The target is the bacterial damage-inducible protein DinB, or possibly one domain of it.

Target sequence: MSATHALIKEIEQESASTIKMLERVPTDKFDWKPHEKSMTLKQLATHIAELPITIKIAATTDYLDFAEKSFSKPEINSAQDLVNLYQQSTATAISALKALKDEDLNLNWIMRSGEQVFFNAPKAVAVRTVALNHFYHHRGQLSVYLRLLNIPLPGVYGPSADEY

The site is largely helical, running from target Ala124 to Leu148, with nearby strands and the loop bearing Pro34 and His35. The binder is a 66-residue minibinder that meets it with two helices and their connecting loop.

Starting binder: SEFLDRLNEASGDYTRAPNRHSDYYVDEAGEHGGIDVERWLDEDKALERGYLARVAQIVADFRASQ

Predicted complex (target, then binder):
Amino acid sequence: MSATHALIKEIEQESASTIKMLERVPTDKFDWKPHEKSMTLKQLATHIAELPITIKIAATTDYLDFAEKSFSKPEINSAQDLVNLYQQSTATAISALKALKDEDLNLNWIMRSGEQVFFNAPKAVAVRTVALNHFYHHRGQLSVYLRLLNIPLPGVYGPSADEY
Amino acid sequence: SEFLDRLNEASGDYTRAPNRHSDYYVDEAGEHGGIDVERWLDEDKALERGYLARVAQIVADFRASQ
């Protein structure tokens, strides 16, 4: 199995549980946060839903410079909007990986804002670390947000406490 | 490749860390189902920092081998 094909399979396998979790996000709690320094629930959930777009960017460009681009903010008013965005982002990521050659994963990629460099490593690392593991990190945070809000959790890598 | 294999291994170890799997901190704080949010935030950041350091070493080793 090629490296890009394995990444596509991973994204597909993770999507079902992610959709179940995003469906649980309560609209009336969008502005809630667990700490003054934390993202709001809306910010965190939207970030999760958008993260697969980073795979497309890393796969199809040599760099991303936040000083050069203005990114439109998605209109999110419901859990369904989150699910729709995640499905669209995931489809975009998979399409880009299908077009990417395995050897191109070794090509360098840069994320910066003007002169301030945040990331400089092979595309394989961008896809793995900046996108996939970053996504797993935030999905873990979302489960804690939902638990603090007393919302039942779906299982991810096994049953949750709410599924016994 | 060894590079991709090491990268995948670091990813799996990070993903399997207890802090990532939702319920680890949920019931530790008491009767109200409260989470020690400060402890959770500190441990979550420490885990991420450890993962990123491991990735940086994998990249450095890959570049040295080119």
């Amino acid at each position: 199995m090629s490296a890009t094909h394995a990444l596509i399979k991973e994204i597909e396998q993770e999507s079902a549980s992610t959709i179940k979790m995003l469906e649980r996000v309560p609209t009336d709690k969008f502005d809630w946060k667990p700490h003054e320094k934390s993202m709001t629930l809306k910010q965190l959930a939207t970030h999760i839903a958008e993260l697969p777009i980073t795979i497309k960017i890393a796969a199809t460009t040599d760099y991303l410079d936040f000083a050069e681009k203005s990114f439109s903010k998605p209109e999110i008013n419901s859990a369904q909007d989150l699910v729709n965005l995640y499905q669209q982002s995931t489809a975009t990521a998979i399409s880009a990986l299908k077009a990417l050659k395995d050897e191109d994963l070794n090509l360098n990629w840069i994320m910066r804002s003007g002169e301030q460099v945040f990331f400089n490593a092979p595309k394989a690392v961008a896809v793995r670390t900046v996108a996939l593991n970053h996504f797993y990190h935030h999905r873990g945070q979302l489960s804690v947000y939902l638990r603090l809000l007393n919302i039942p959790l779906p299982g991810v890598y096994g049953p949750s406490a709410d599924e016994y | 490749s060894e590079f991709l294999d090491r990268l995948n291994e670091a990813s799996g170890d990070y993903t399997r860390a207890p802090n990532r799997h939702s319920d680890y901190y949920v019931d530790e704080a008491g009767e109200h189902g409260g989470i020690d949010v400060e402890r959770w935030l500190d441990e979550d950041k420490a885990l991420e920092r450890g993962y990123l350091a491991r990735v940086a070493q994998i990249v450095a080793d890959f570049r040295a081998s080119q």

Every structure and binding outcome here comes from computation, not experiment. All mutations are in the binder.

## Trial 1: Positions 4 and 63

How do Leu4Arg and Arg63Gln affect the starting design?

Prediction: They greatly destabilize the complex. Binder Leu4 only grazes the target, whereas Arg63 hydrogen-bonds to target Asn108 and Asn120. Shorter glutamine may not reach these partners, but the variant has no reliable pose to confirm this. The start remains the current lead.

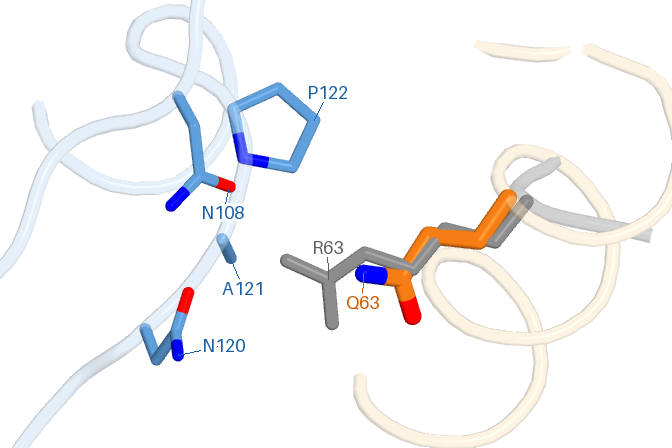
Arg63Gln, laid onto the earlier pose, near target Asn108 and Asn120, with the old side chain gray, the new orange and target residues blue. In every panel, a dashed line is a polar contact in that particular model; only those that persist from model to model count as bonds in the text.

## Trial 2: Positions 7 and 26

What follows from Leu7Met with Val26Leu?

Prediction: The variant is far inferior by the score. In helix 1, Leu7 packs against target Ala124, Val125 and Arg128; methionine loses Ala124. Binder Leu26 adds only a glancing contact with target Arg147. Branched leucine may fill the patch under position 7 better.

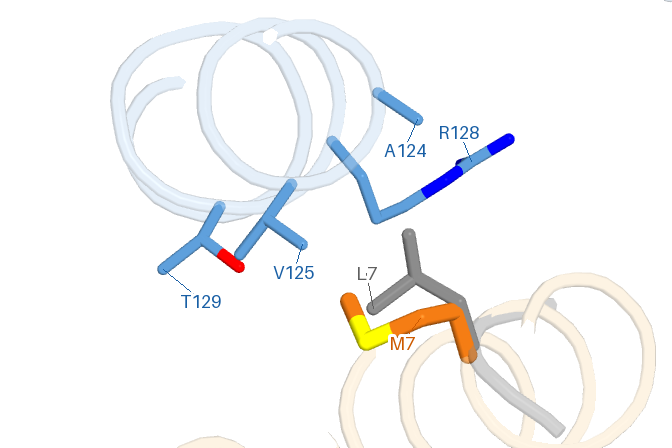
Leu7Met beside target Ala124, Val125 and Arg128.

## Trial 3: Positions 20 and 38

What happens with Arg20Ile and Glu38Leu?

Prediction: Binding is impaired. Binder Arg20 hydrogen-bonds to target His137, and Glu38 to target His35. Isoleucine merely brushes the surface, while leucine packs on His35. Neither side chain can hydrogen-bond, which may explain the loss.

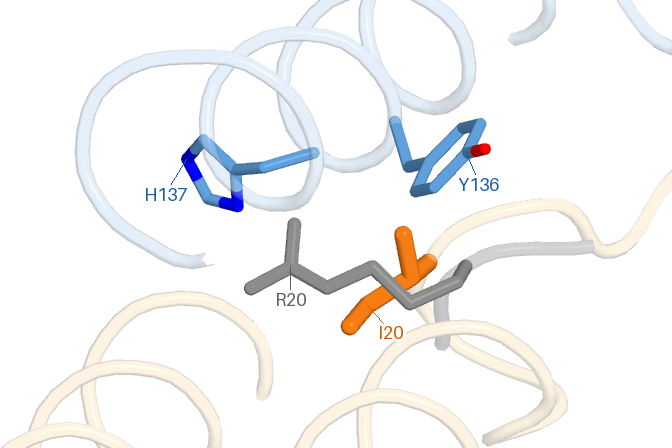
Arg20Ile near target Tyr136 and His137.

## Trial 4: Positions 15 and 30

How does the design fare with Thr15Val and Gly30Ala?

Prediction: It is superior by the score and becomes the current lead. Binder Val15 keeps threonine's packing on target Tyr136 but loses Tyr157; Ala30 lightly touches target Arg147. Nonpolar valine may suit the aromatic ring, and alanine may steady helix 1. The gain comes despite binder Asp23 losing its salt bridge to target Arg147.

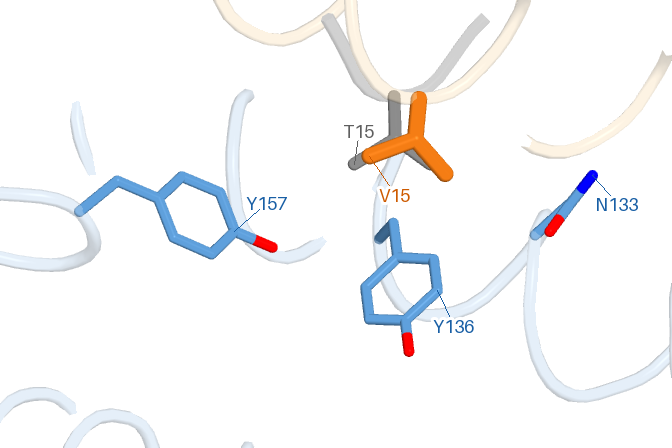
Thr15Val near target Tyr136 and Tyr157.

## Trial 5: Positions 11 and 62

What is the effect of Ser11His and Phe62Ser?

Prediction: The pair destabilizes the complex. Binder His11 retains serine's hydrogen bonds to target Arg128 and Asn133 and adds another to Glu10. Binder Ser62 gives up phenylalanine's packing on target Asn106 and Pro122. Either that loss or crowding at position 11 could be responsible.

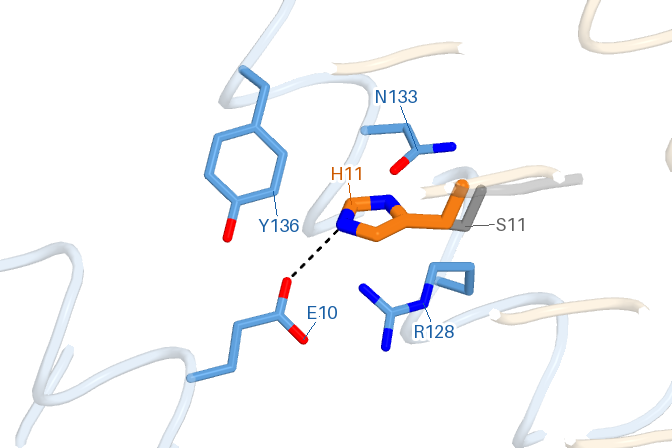
Ser11His among target Glu10, Arg128, Asn133 and Tyr136.

## Trial 6: Positions 7 and 14

Where does Leu7Met with Tyr14Met leave the design?

Prediction: Inferior to the current lead by the score. Binder Met7 again misses target Ala124. Met14 lacks tyrosine's ring and hydroxyl, losing the packing and hydrogen bond to target His137 and only skimming Asn133. Binder Tyr51 also loses its hydrogen bonds to target Thr129 and Asn133, so the cost may be spread across both helices.

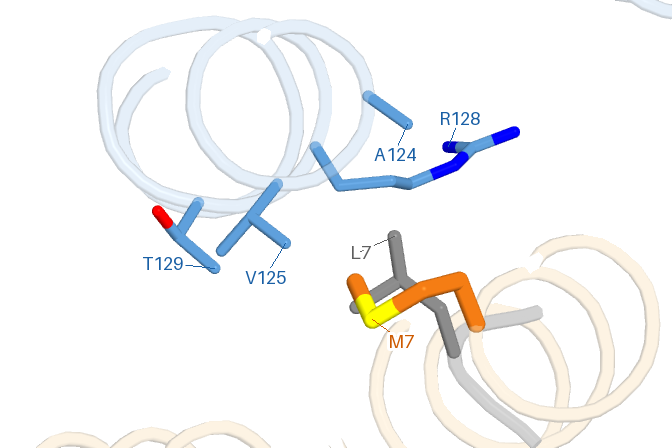
Leu7Met near target Ala124, Val125, Arg128 and Thr129.

## Trial 7: Positions 22 and 45

What do Ser22Ala and Lys45Asp bring?

Prediction: They improve binding, and both are carried forward. Binder Ala22 gives up serine's hydrogen bond to the backbone of target Gly140 but still packs there. A helix-favoring methyl group plausibly suits the surface that glycine leaves open. Binder position 45 has no lasting target contact either way, though its charge reversal could contribute.

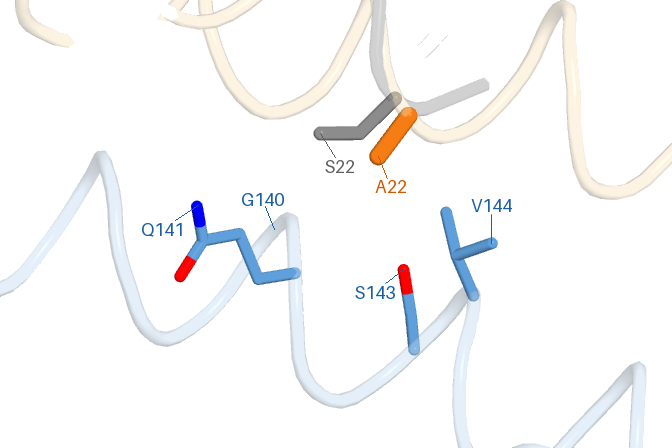
Ser22Ala facing target Gly140, Ser143 and Val144.

## Trial 8: Positions 3 and 51

How does the complex respond to Phe3Tyr and Tyr51Leu?

Prediction: It is strongly destabilized. Binder Tyr3 only grazes target Pro122 and Val125, where phenylalanine packs. In helix 2, Leu51 loses tyrosine's packing on target Thr129 and Asn133 and its hydrogen bond to Asn133. Leucine is probably too short and nonpolar for this spot, though the mutations are not tested apart.

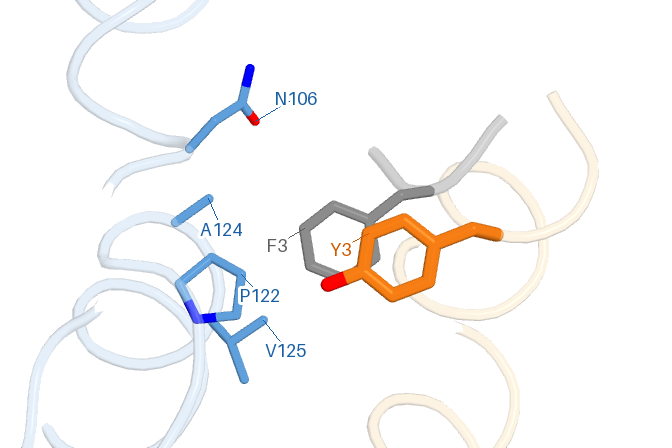
Phe3Tyr beside target Pro122 and Val125.

## Trial 9: Positions 18 and 48

What comes of Pro18Ile with Glu48Met?

Prediction: The pair stabilizes the complex and joins the current lead. Binder Ile18 touches target Tyr136 and His137 more lightly than proline does. Met48 keeps glutamate's packing on target His137 but drops its hydrogen bond to His134. These contacts do not explain the gain. Removing proline may relax helix 1, where Ser11 gains hydrogen bonds to target Arg128 and Asn133.

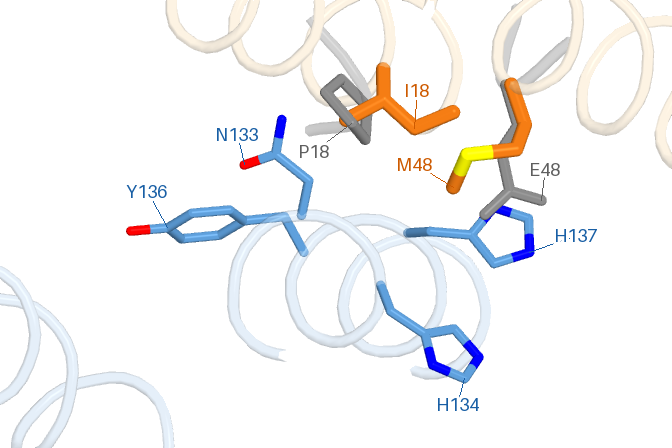
Glu48Met and Pro18Ile around target His134, Tyr136 and His137.

## Trial 10: Positions 38 and 41

Do Glu38Gln and Leu41Lys change the outcome?

Prediction: Binding is about unchanged, and the current lead stays. Binder Gln38 loses glutamate's hydrogen bond and packing with target His35. Lys41 loses leucine's faint contacts with target Ser38 and Gln141. These contacts seem dispensable, suggesting that Arg20Ile may matter more than Glu38Leu in trial 3.

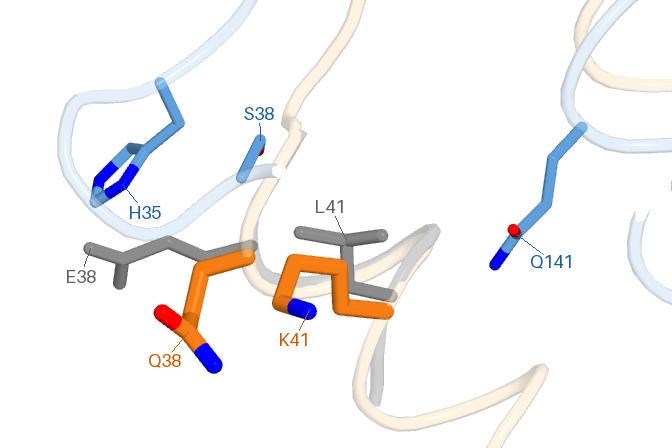
Glu38Gln and Leu41Lys near target His35, Ser38 and Gln141.

## Trial 11: Positions 37 and 49

What do Val37Ala and Arg49Ala do?

Prediction: The variant is level by the score and is not kept. Smaller Ala37 retains target His35 but loses Pro34, which binder Trp40 now packs against, perhaps compensating. Binder position 49 makes no steady contact with either side chain.

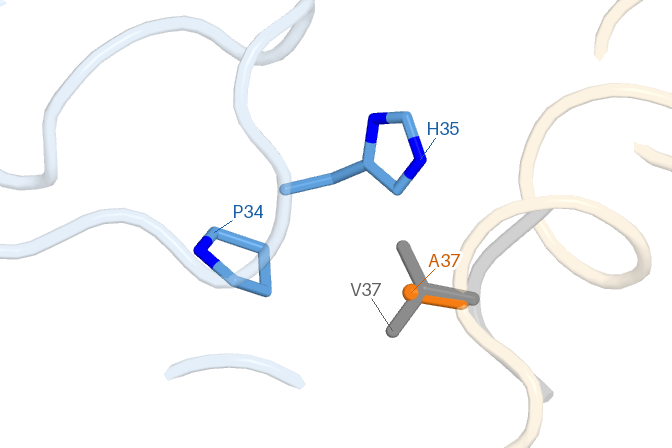
Val37Ala beside target Pro34 and His35.

## Trial 12: Positions 22 and 44

How do Ala22Gly and Asp44Tyr compare with the current lead?

Prediction: They impair binding. Without a methyl group, binder Gly22 loses the packing on target Gly140. Tyr44 trades aspartate's hydrogen bond to target Gln141 for one to the His137 backbone, and packs more widely. Glycine's flexibility or tyrosine's bulk may disturb the fit, as binder Tyr25 and Ala29 lose target Val144 and Leu148, respectively.

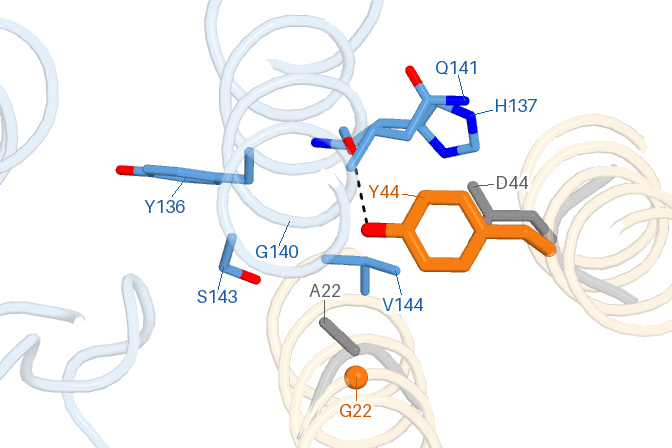
Asp44Tyr and Ala22Gly around target His137, Gly140, Gln141 and Val144.

## Trial 13: Positions 11 and 18

What results from Ser11Leu and Ile18Asn?

Prediction: The design is inferior by the score. Binder Leu11 extends its packing to target Leu132, Asn133 and Tyr136 but forfeits serine's hydrogen bonds to Arg128 and Asn133. Binder Asn18 replaces light contacts with a hydrogen bond to the target Tyr136 backbone. Covering polar groups with leucine may cost more than these additions return.

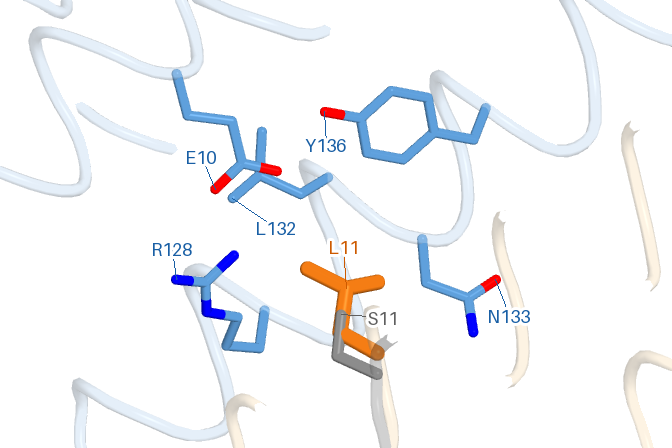
Ser11Leu among target Arg128, Leu132, Asn133 and Tyr136.

## Trial 14: Positions 11 and 59

And if Ser11Leu is paired with Val59Phe?

Prediction: Binding is greatly impaired. Binder Leu11 again loses serine's hydrogen bonds. Phe59 packs on target Ala121 and Pro122 just as valine does, but its bulk may displace binder Phe3, which loses Pro122. Every replacement of Ser11 accompanies a setback, suggesting that this position favors a small polar residue.

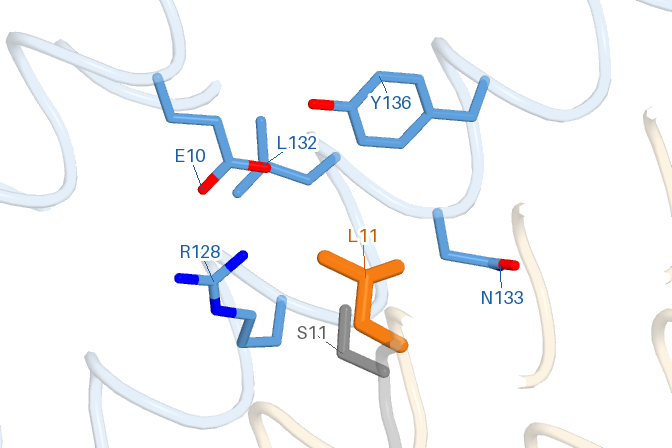
Ser11Leu near target Arg128, Leu132 and Tyr136.

## Trial 15: Positions 48 and 49

What is the outcome of Met48Glu with Arg49Ala?

Prediction: Stability is essentially unchanged, so the current lead stands. Binder Glu48 swaps methionine's packing on target His137 for a slight touch of His134, and Ala49 makes no steady contact. Since restoring glutamate costs little here, the gain in trial 9 may owe more to Pro18Ile.

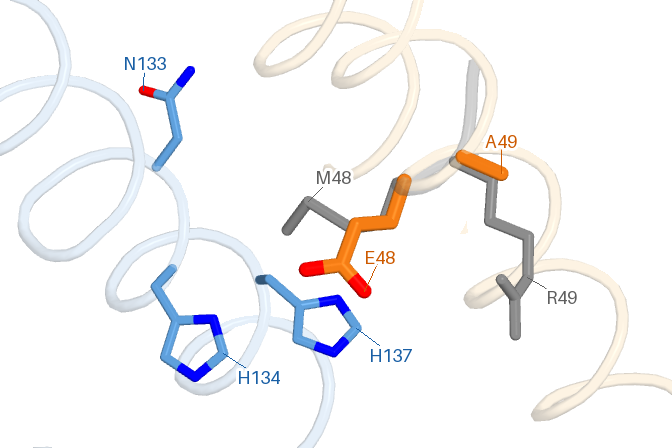
Met48Glu and Arg49Ala with target Asn133, His134 and His137.

## Trial 16: Positions 15 and 62

How do Val15Tyr and Phe62Ala fare?

Prediction: They roughly tie by the score and are not adopted. Binder Tyr15 keeps packing on target Tyr136 and adds a hydrogen bond to target Glu14, while Ala62 loses target Asn106 and Pro122. The changes may cancel, or binder Phe62 may matter little, which would implicate Ser11His in trial 5.

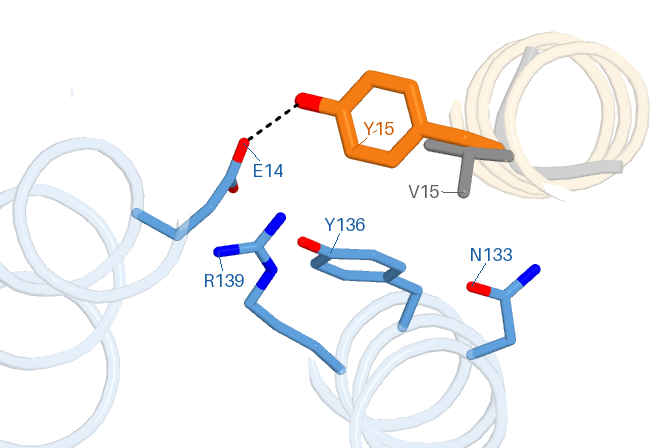
Val15Tyr beside target Glu14 and Tyr136.

## Trial 17: Positions 3 and 4

What happens on making Phe3Gly and Leu4Asn?

Prediction: Binding hardly changes, and neither mutation is kept. Both binder positions lose contact, including phenylalanine's packing on target Pro122 and Val125, and binder Leu7 loses target Ala124 and Arg128. The contacts do not explain this tolerance. It hints that Arg63Gln and Tyr51Leu drive the losses in trials 1 and 8, although Arg4 or Tyr3 could be harmful in its own right.

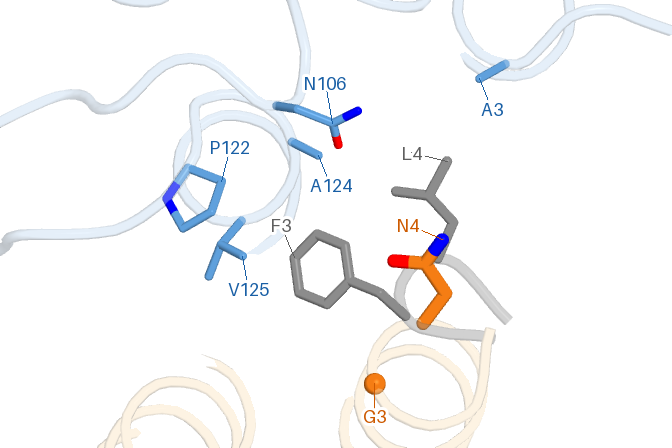
Phe3Gly and Leu4Asn near target Ala3, Pro122 and Val125.

## What this target wants

The best design comes from trial 9 and carries Thr15Val, Pro18Ile, Ser22Ala, Gly30Ala, Lys45Asp and Glu48Met. It is far superior to the start by the score, and its interface is modelled with confidence.

Final binder: SEFLDRLNEASGDYVRAINRHADYYVDEAAEHGGIDVERWLDEDDALMRGYLARVAQIVADFRASQ

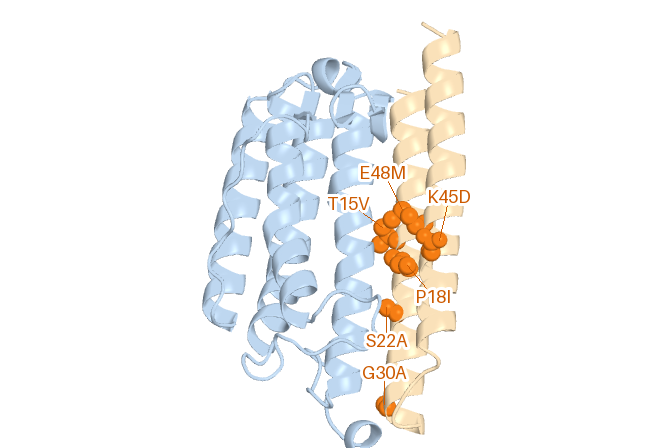
The whole final complex, with the target pale blue, the binder pale orange and side chains that differ from the start as orange spheres.

Because the mutations come in pairs, individual roles remain inferences. The predictions favor keeping the binder's hydrogen-bonding side chains: small Ser11 at target Arg128 and Asn133, aromatic Tyr51 at target Thr129 and Asn133, and long Arg63 at target Asn108 and Asn120. They also favor retaining binder Tyr14, Arg20 and Asp44.

For packing, they favor binder Leu7 on target Ala124 and Val125, Val15 on target Tyr136, Ala22 on target Gly140 and Val59 on target Ala121 and Pro122, with isoleucine at binder position 18. Binder Tyr25, Val26, Ala29, Ile35 and Trp40 cover the target from Gln141 to Leu148, though most are untested. Binder positions 3, 4, 37, 38, 41, 48, 49 and 62 each tolerate at least one substitution.

The predictions argue against methionine at binder position 7, glycine at 22 and extra bulk at 11, 44 or 59. Added contacts alone do not ensure better predicted binding.